# A nanobody against a Flavobacterium DUF4625 protein

We begin with a nanobody resting against the β-strands of its target, a DUF4625 domain-containing protein from Flavobacterium. All the structures and binding effects here are computed, and none is measured.

Target: MKKIVLFLAVAVFAGCSSSDDAAKVELYLTSDGAQRPFFAETTQDVNADGENAILVYADRTGEQLNFDVVVGATGDNVVEHVEFIPNVSEGTVYQINDVFYSNVSVNSDTRLKGVFSGNLSDGTVEKYIECTFDVKKNASN

Starting nanobody: EVQLVESGGGLVQAGGSLRLSCVASGITIEDGVLAWYRQPPGNERDWVATIAGDAEMYADSVKGRFTVSRDNAKNTLYLQMNSLEPEDTATYYCWDLADEIWGQGTLVTVSS

Structure prediction before any mutation:
Amino acid sequence: MKKIVLFLAVAVFAGCSSSDDAAKVELYLTSDGAQRPFFAETTQDVNADGENAILVYADRTGEQLNFDVVVGATGDNVVEHVEFIPNVSEGTVYQINDVFYSNVSVNSDTRLKGVFSGNLSDGTVEKYIECTFDVKKNASN
Amino acid sequence: EVQLVESGGGLVQAGGSLRLSCVASGITIEDGVLAWYRQPPGNERDWVATIAGDAEMYADSVKGRFTVSRDNAKNTLYLQMNSLEPEDTATYYCWDLADEIWGQGTLVTVSS
């Protein structure tokens, strides 16, 4: 049961001059006890509160996860506006409604790294999620 | 070098109580997001409870019966399980979100 074989999606660890040369999955979401990788893209724009933020758009087949962090913000509870769509065909959106925790350890011009966990709600149903992310800012073009 | 070691599992009768422990090394649990998951026989792992910062979060199926806590001095996470039911039978795992590390698991069997 140990692990890594069962979770091995498509990540390939290759020998390199640095640990960053291998293809890396930048974001993992856990919901309903299942951890899985998402493809993440970032852009810098004004968030829903009018703040200059790094907006993260993450997806995998049939699912979406969005959130933002104010540019340069680090520490506890700085991940905002989390939206999780577990079935894009259905379109139900889960958002922060209750107990939620985050921490951002890196927030630079090129990198956003952190974690969050908590209960999201669609208004009637709560869904617990966990996320780790270490995403690079994509160049505009 | 991060390691999580669960203990405290065993056989218990329905209605009984059990306390699980997860001793962490290589991290300080005070700053961590740590969770309990369980895997019933023949099923997927299900989330049970999480402790993060000052927050405690519970799955609906265990709310009111289970309590997660930590002892920062002992670097140990606990799961107090009361009013156990046969459906609580599972291998219980400690999980560290930031390092993506599981413990080895401890088996809880609840007999009717």
């Amino acid at each position: 049961m140990k692990k890594i074989v069962l979770f091995l999606a498509v990540a390939v660890f290759a020998g390199c001059s640095s640990s960053d040369d291998a293809a890396k999955v930048e974001l993992y979401l856990t919901s309903d006890g299942a951890q899985r990788p998402f493809f993440a893209e970032t852009t810098q724009d004004v968030n829903a509160d009018g703040e200059n933020a790094i907006l993260v758009y993450a997806d995998r087949t049939g699912e979406q996860l969005n959130f933002d962090v104010v540019v340069g913000a680090t520490g506890d509870n700085v991940v905002e506006h989390v939206e999780f769509i577990p079935n894009v065909s259905e379109g139900t959106v889960y958002q922060i409604n209750d107990v939620f925790y985050s921490n951002v350890s890196v927030n630079s011009d090129t990198r956003l790294k952190g974690v969050f966990s908590g209960n999201l709600s669609d208004g009637t149903v709560e869904k617990y999620i966990e996320c780790t992310f270490d995403v690079k800012k994509n160049a505009s073009n | 070098e991060v390691q999580l070691v669960e203990s405290g599992g065993g056989l218990v009768q329905a209605g009984g109580s059990l306390r699980l422990s997860c001793v962490a090394s290589g991290i300080t649990i005070e700053d961590g997001v740590l969770a309990w998951y369980r895997q019933p026989p023949g099923n997927e792992r299900d989330w049970v409870a999480t402790i993060a910062g000052d927050a405690e979060m519970y799955a609906d199926s265990v709310k009111g019966r289970f309590t997660v806590s930590r002892d920062n001095a002992k670097n140990t996470l606990y799961l107090q399980m009361n009013s156990l039911e046969p459906e609580d039978t599972a291998t219980y795992y400690c999980w560290d979100l930031a390092d993506e590390i599981w413990g080895q698991g401890t088996l809880v069997t609840v007999s009717s």

Numbering is sequential along each chain, without an antibody scheme. The nanobody's Val33 in CDR1 and Ala52 in CDR2 lie against target Tyr101. Framework Trp47 joins Thr50 and Met57 of CDR2 around target Tyr128, with Thr50 forming a hydrogen bond. Framework Tyr37 and CDR3 Trp95 hydrogen-bond to target Glu130, while Leu97 and Glu100 of CDR3 reach target Thr132.

Each mutant is built on, and compared with, the best design so far, which we call the template.

## 1. L97I

With L97I in CDR3, predicted affinity is much higher. Leucine packs against target Glu130 and Thr132, whereas isoleucine keeps only Glu130, so the contacts do not explain the gain. This mutant becomes the template.

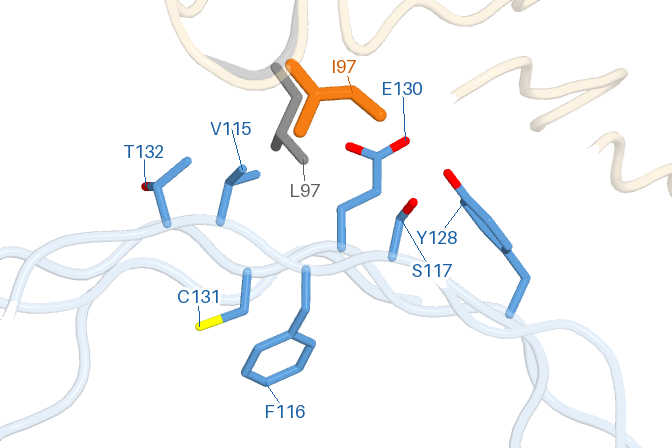
L97I near target Glu130 and Thr132, with the old side chain gray, the new one orange and target residues blue. The close-ups each come from a single predicted structure, whose polar contacts are dashed; only those that persist from model to model count as bonds in the text.

## 2. A35K and A52G

Combining A35K in CDR1 with A52G in CDR2 makes predicted affinity decrease sharply. In the template, Ala35 grazes target Glu130 and Ala52 meets target Tyr101; the mutant has no reliable pose. Lysine could complement the glutamate's charge but may be too long here, though we cannot separate the two substitutions.

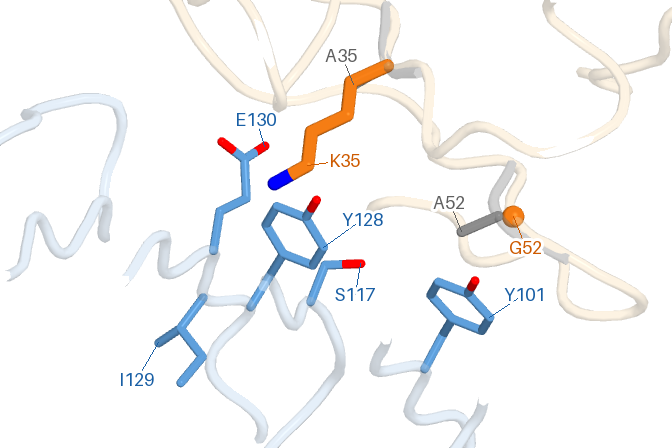
A35K and A52G, overlaid on the template's pose, near target Tyr101 and Glu130.

## 3. M57F

M57F in CDR2 is predicted to impair binding severely. Methionine lies across target Val99, Ser117, Gly118 and Tyr128, and with phenylalanine the placement becomes uncertain. A rigid ring may fit poorly in this template's arrangement.

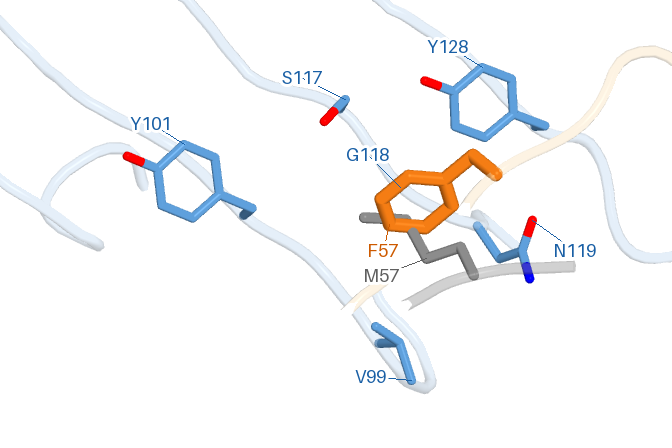
M57F beside target Val99, Ser117, Gly118 and Tyr128.

## 4. G53D

The CDR2 substitution G53D comes out far behind in the prediction. Gly53 only brushes target Tyr101, and the mutant yields no dependable complex. Adding a side chain may strain the loop or crowd its surroundings.

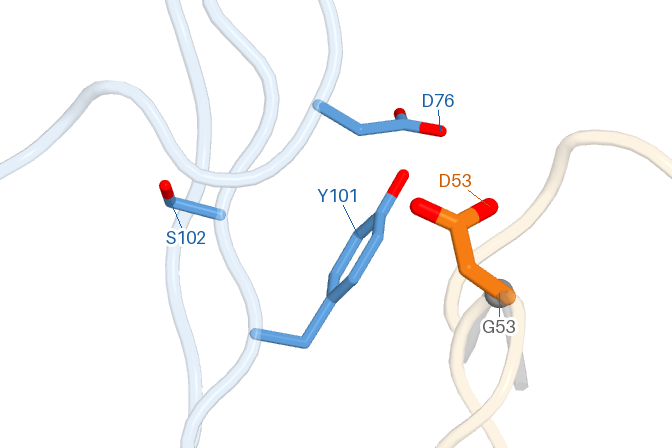
G53D, superimposed on the template's pose, near target Asp76 and Tyr101.

## 5. I97L and D99N

In CDR3, I97L with D99N is predicted to be neutral, so the template stays. The restored leucine adds target Val115 and Thr132 to isoleucine's Glu130 contact, while nanobody position 99 makes no lasting contact either way. Reversing our first substitution might have been costly: perhaps asparagine compensates indirectly, or isoleucine's advantage is fragile.

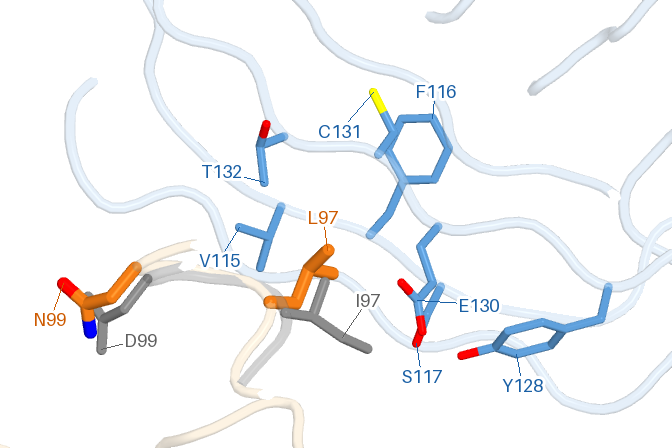
The I97L and D99N mutant near target Val115, Glu130 and Thr132.

## 6. T50V

Predicted affinity is far lower with T50V in CDR2. Threonine packs against and hydrogen-bonds to target Tyr128; the valine mutant has no trustworthy pose. The two side chains are similar in size, so placing a methyl group where a hydroxyl meets a polar partner may be the difficulty.

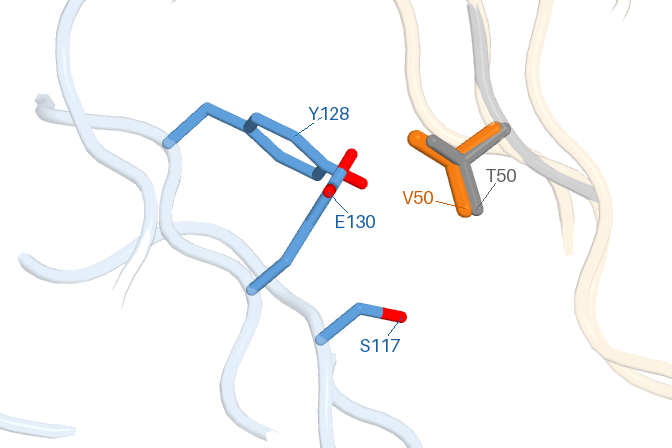
T50V, laid onto the template's pose, near target Ser117, Tyr128 and Glu130.

## 7. M57N

M57N is predicted to be strongly deleterious. Methionine's contacts with target Val99, Ser117, Gly118 and Tyr128 give way to an uncertain placement. Short, polar asparagine probably covers this patch poorly.

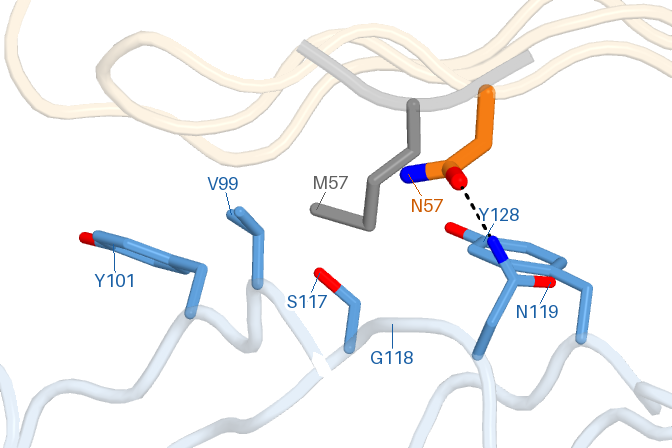
M57N beside target Val99, Gly118 and Tyr128.

## 8. A52M and I97M

Two methionines, A52M and I97M, leave predicted affinity much lower. The template's Ala52 sits against target Tyr101 and its Ile97 against target Glu130, but the mutant cannot be placed with confidence. Either longer side chain could cause crowding.

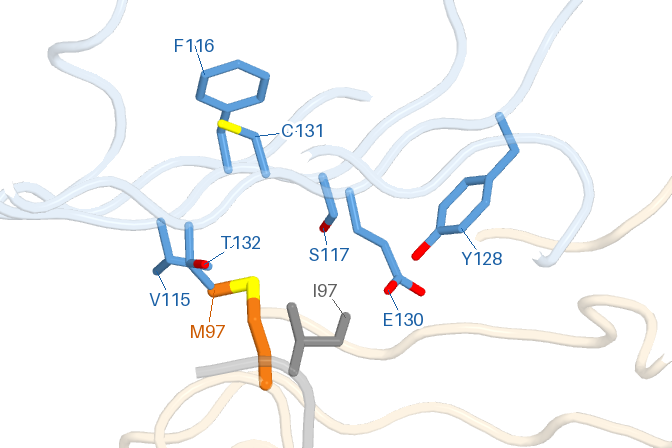
I97M, overlaid on the template's pose, near target Val115, Glu130 and Thr132.

## 9. E56L and I97F

Pairing E56L in CDR2 with I97F in CDR3 is predicted to impair binding greatly. Glu56 scarcely reaches target Val99 and Ile97 packs on target Glu130; afterward, no reliable pose emerges. The ring may be too bulky, although the loss of the glutamate could also matter.

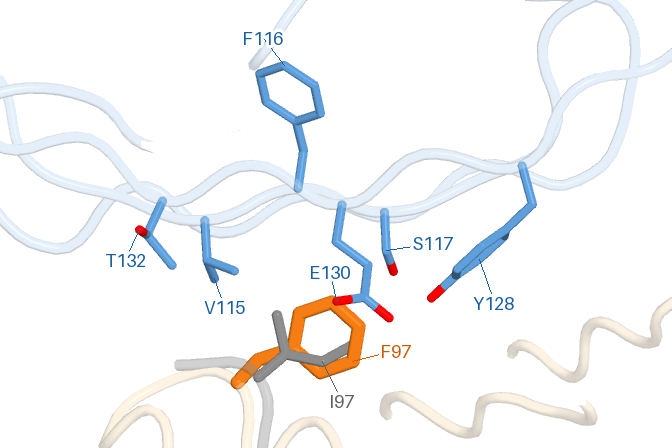
I97F, superimposed on the template's pose, near target Val115, Glu130 and Thr132.

## 10. A98M and E100M

With A98M and E100M in CDR3, predicted affinity increases substantially. Position 98 touches target Val115 and Thr132 only lightly, before and after. Position 100 trades hydrogen bonds to target Gln35 and Thr132 for packing against target Tyr28, and the nanobody's Ile97 gains a backbone hydrogen bond to target Thr132.

Methionine suits an aromatic neighbor and is easier to bury than a charged glutamate, which may explain the gain, but the credit belongs to the pair. Both substitutions enter the template.

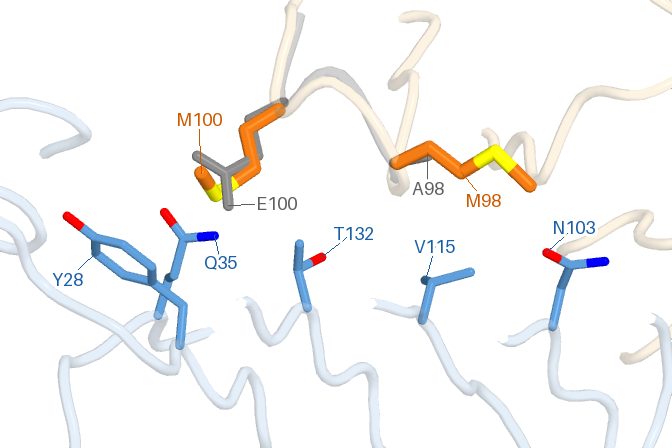
E100M and A98M near target Tyr28, Gln35, Val115 and Thr132.

## 11. M57F and I97L

M57F together with I97L comes out ahead in the prediction and becomes the template. Phe57 keeps target Val99, Gly118 and Tyr128, exchanging Ser117 for Asn119. Leu97 adds target Val115 while retaining the Glu130 contact and the backbone bond to Thr132.

The pose also shifts. Framework Tyr37 and Trp47 now engage target Thr30, while Tyr37 loses its packing on target Glu130, Trp95 its hydrogen bond to that residue, and Thr50 its packing on target Tyr128. M57F alone fared badly in mutant 3, so its effect appears to depend on the accompanying CDR3.

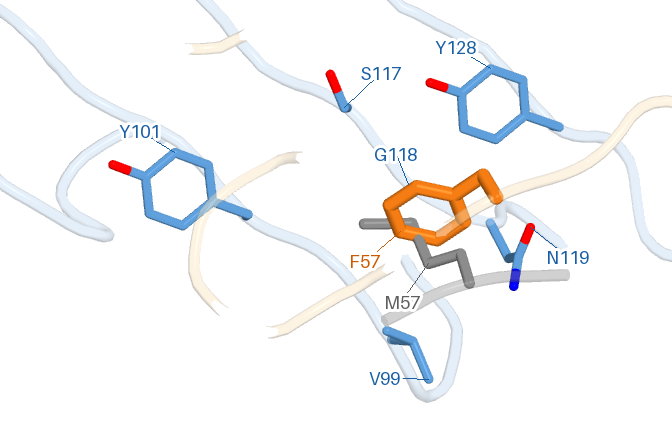
M57F beside target Val99, Gly118, Asn119 and Tyr128.

## 12. F57R

Predicted affinity decreases steeply with F57R. Of phenylalanine's target partners, arginine keeps Tyr128 but drops Val99, Gly118 and Asn119. The nanobody also loses Thr50's hydrogen bond to target Tyr128 and Leu97's contact with target Val115. As with asparagine, this suggests the patch prefers nonpolar cover.

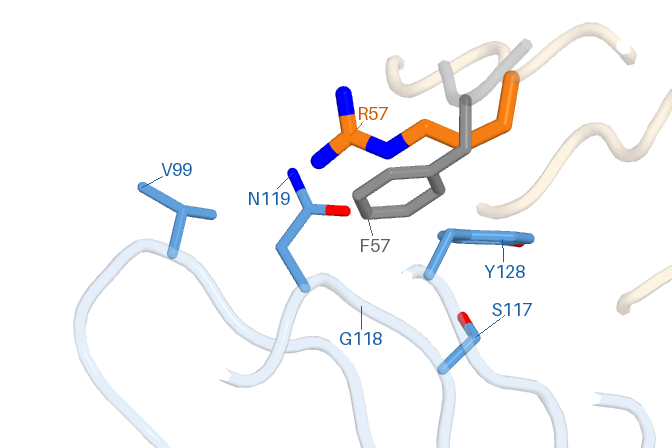
F57R beside target Val99, Gly118, Asn119 and Tyr128.

## 13. T50G and A52G

T50G with A52G leaves predicted affinity essentially unchanged, and we keep the template. Thr50's hydrogen bonds to target Tyr128 and Glu130 disappear, and Ala52's packing on target Tyr101 fades to a light touch. Those contacts seem dispensable here. An empty space at position 50 might admit water where valine could not, though the templates differ.

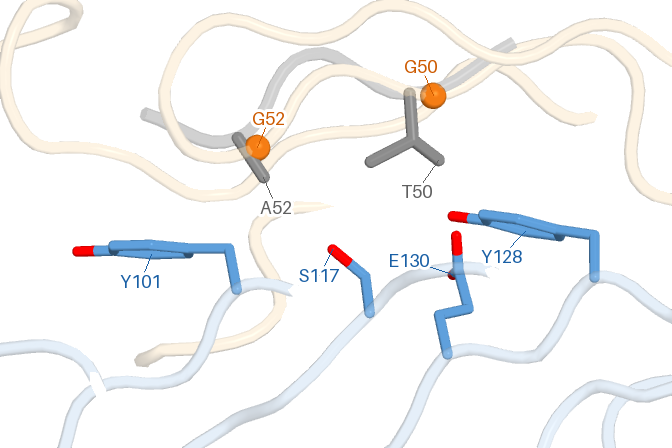
T50G and A52G near target Tyr101, Ser117, Tyr128 and Glu130.

## 14. G53Y and M100N

G53Y in CDR2 plus M100N in CDR3 is predicted to be deleterious. Tyr53 packs on target Tyr101, which glycine only skims, and hydrogen-bonds to target Asp76. Asn100, however, gives up methionine's contacts with target Tyr28, Thr132 and Phe133.

The nanobody's Trp95 and Leu97 gain packing on target Thr132, but Leu97 loses its backbone bond there, and Val33 and Leu97 both leave target Val115. The losses around CDR3 plausibly outweigh the additions, though neither substitution is isolated.

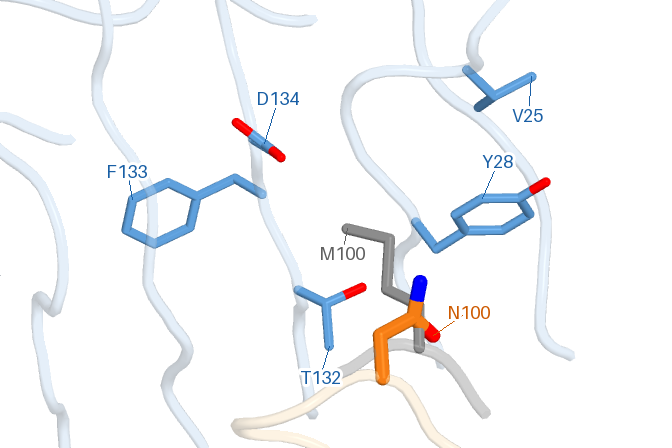
M100N near target Tyr28, Thr132 and Phe133.

## 15. W95G

For W95G in CDR3, predicted affinity is markedly lower. Tryptophan only grazes target Gln35, Glu130 and Thr132, yet removing it shifts the pose. Leu97 trades its backbone bond to target Thr132 for packing, Tyr37 loses its packing on target Thr30, and Met100 leaves target Phe133. The large ring probably supports the binding surface.

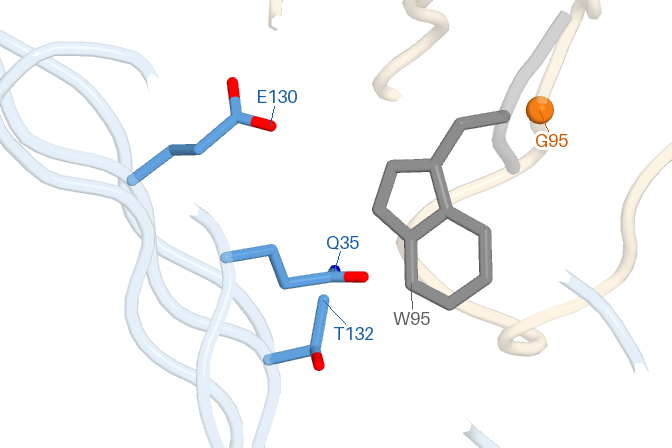
W95G near target Gln35, Glu130 and Thr132.

## 16. T50H

T50H falls far behind in the prediction. Histidine keeps threonine's hydrogen bonds to target Tyr128 and Glu130, adds one to Ser117 and packs against all three, while the nanobody's Leu97 loses target Val115. The extra contacts do not account for this outcome; the ring may be crowded, or its polar atoms costly to bury.

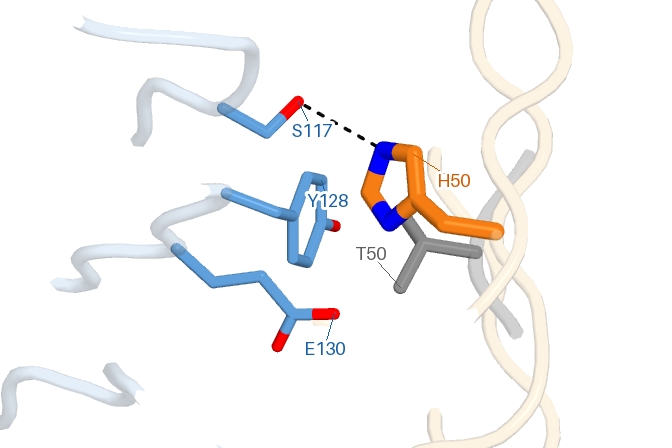
T50H among target Ser117, Tyr128 and Glu130.

## 17. A35Q and G53F

A35Q in CDR1 with G53F in CDR2 is predicted to impair binding heavily. The small original residues lie just within reach of target Glu130 and Tyr101, respectively, and the mutant has no convincing pose. Either enlargement may demand more room than is available.

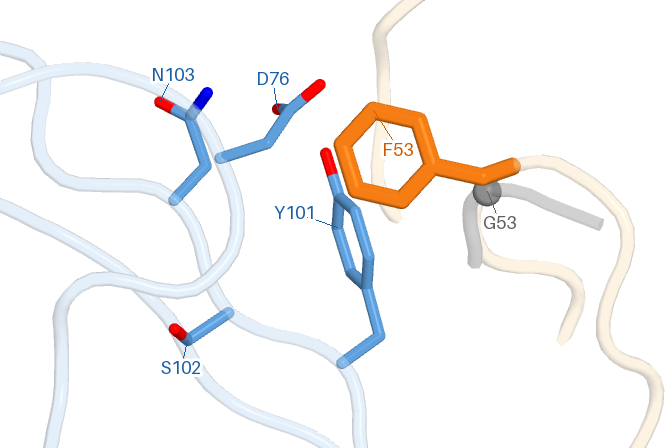
G53F, laid onto the template's pose, near target Asp76, Tyr101 and Asn103.

## What the predictions favor

The best design overall is mutant 11, with a confidently modelled interface and much higher predicted affinity than the start. It carries M57F, A98M and E100M, with position 97 back to leucine.

Final nanobody: EVQLVESGGGLVQAGGSLRLSCVASGITIEDGVLAWYRQPPGNERDWVATIAGDAEFYADSVKGRFTVSRDNAKNTLYLQMNSLEPEDTATYYCWDLMDMIWGQGTLVTVSS

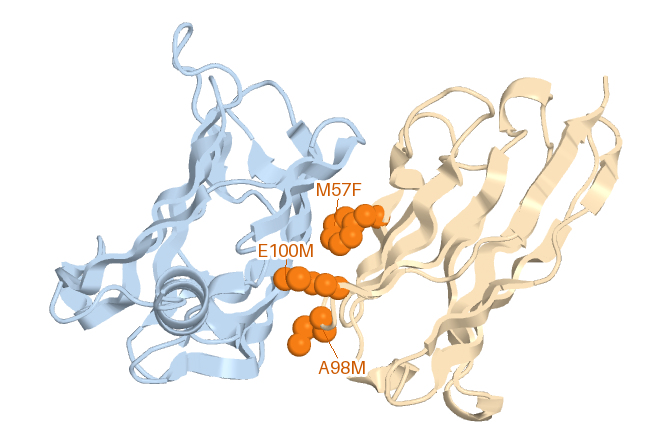
The final complex, with the target pale blue, the nanobody pale orange and side chains that differ from the start as orange spheres.

Against this target, the predictions favor nonpolar side chains in two regions. Nanobody position 57 covers target Val99, Gly118 and Tyr128, using methionine or, with the final CDR3, phenylalanine. In CDR3, Met100 meets target Tyr28, Thr132 and Phe133, and Met98 lies against target Asn103 and Val115 in the final model. Position 97 suits leucine or isoleucine, with its backbone bonded to target Thr132.

Around these, the predictions favor keeping Trp95 as apparent support. Framework Tyr37 and Trp47 engage target Thr30 and Glu130, and Trp47 also forms a backbone-to-backbone hydrogen bond with target Gly33. Position 50 suits threonine and tolerates glycine when paired with Gly52.

They disfavor asparagine or arginine at nanobody position 57, valine or histidine at 50, and aspartate at 53. Every mutant that enlarges position 35, 52 or 53 also falls behind, though mostly in paired substitutions, so small residues are the safer choice there.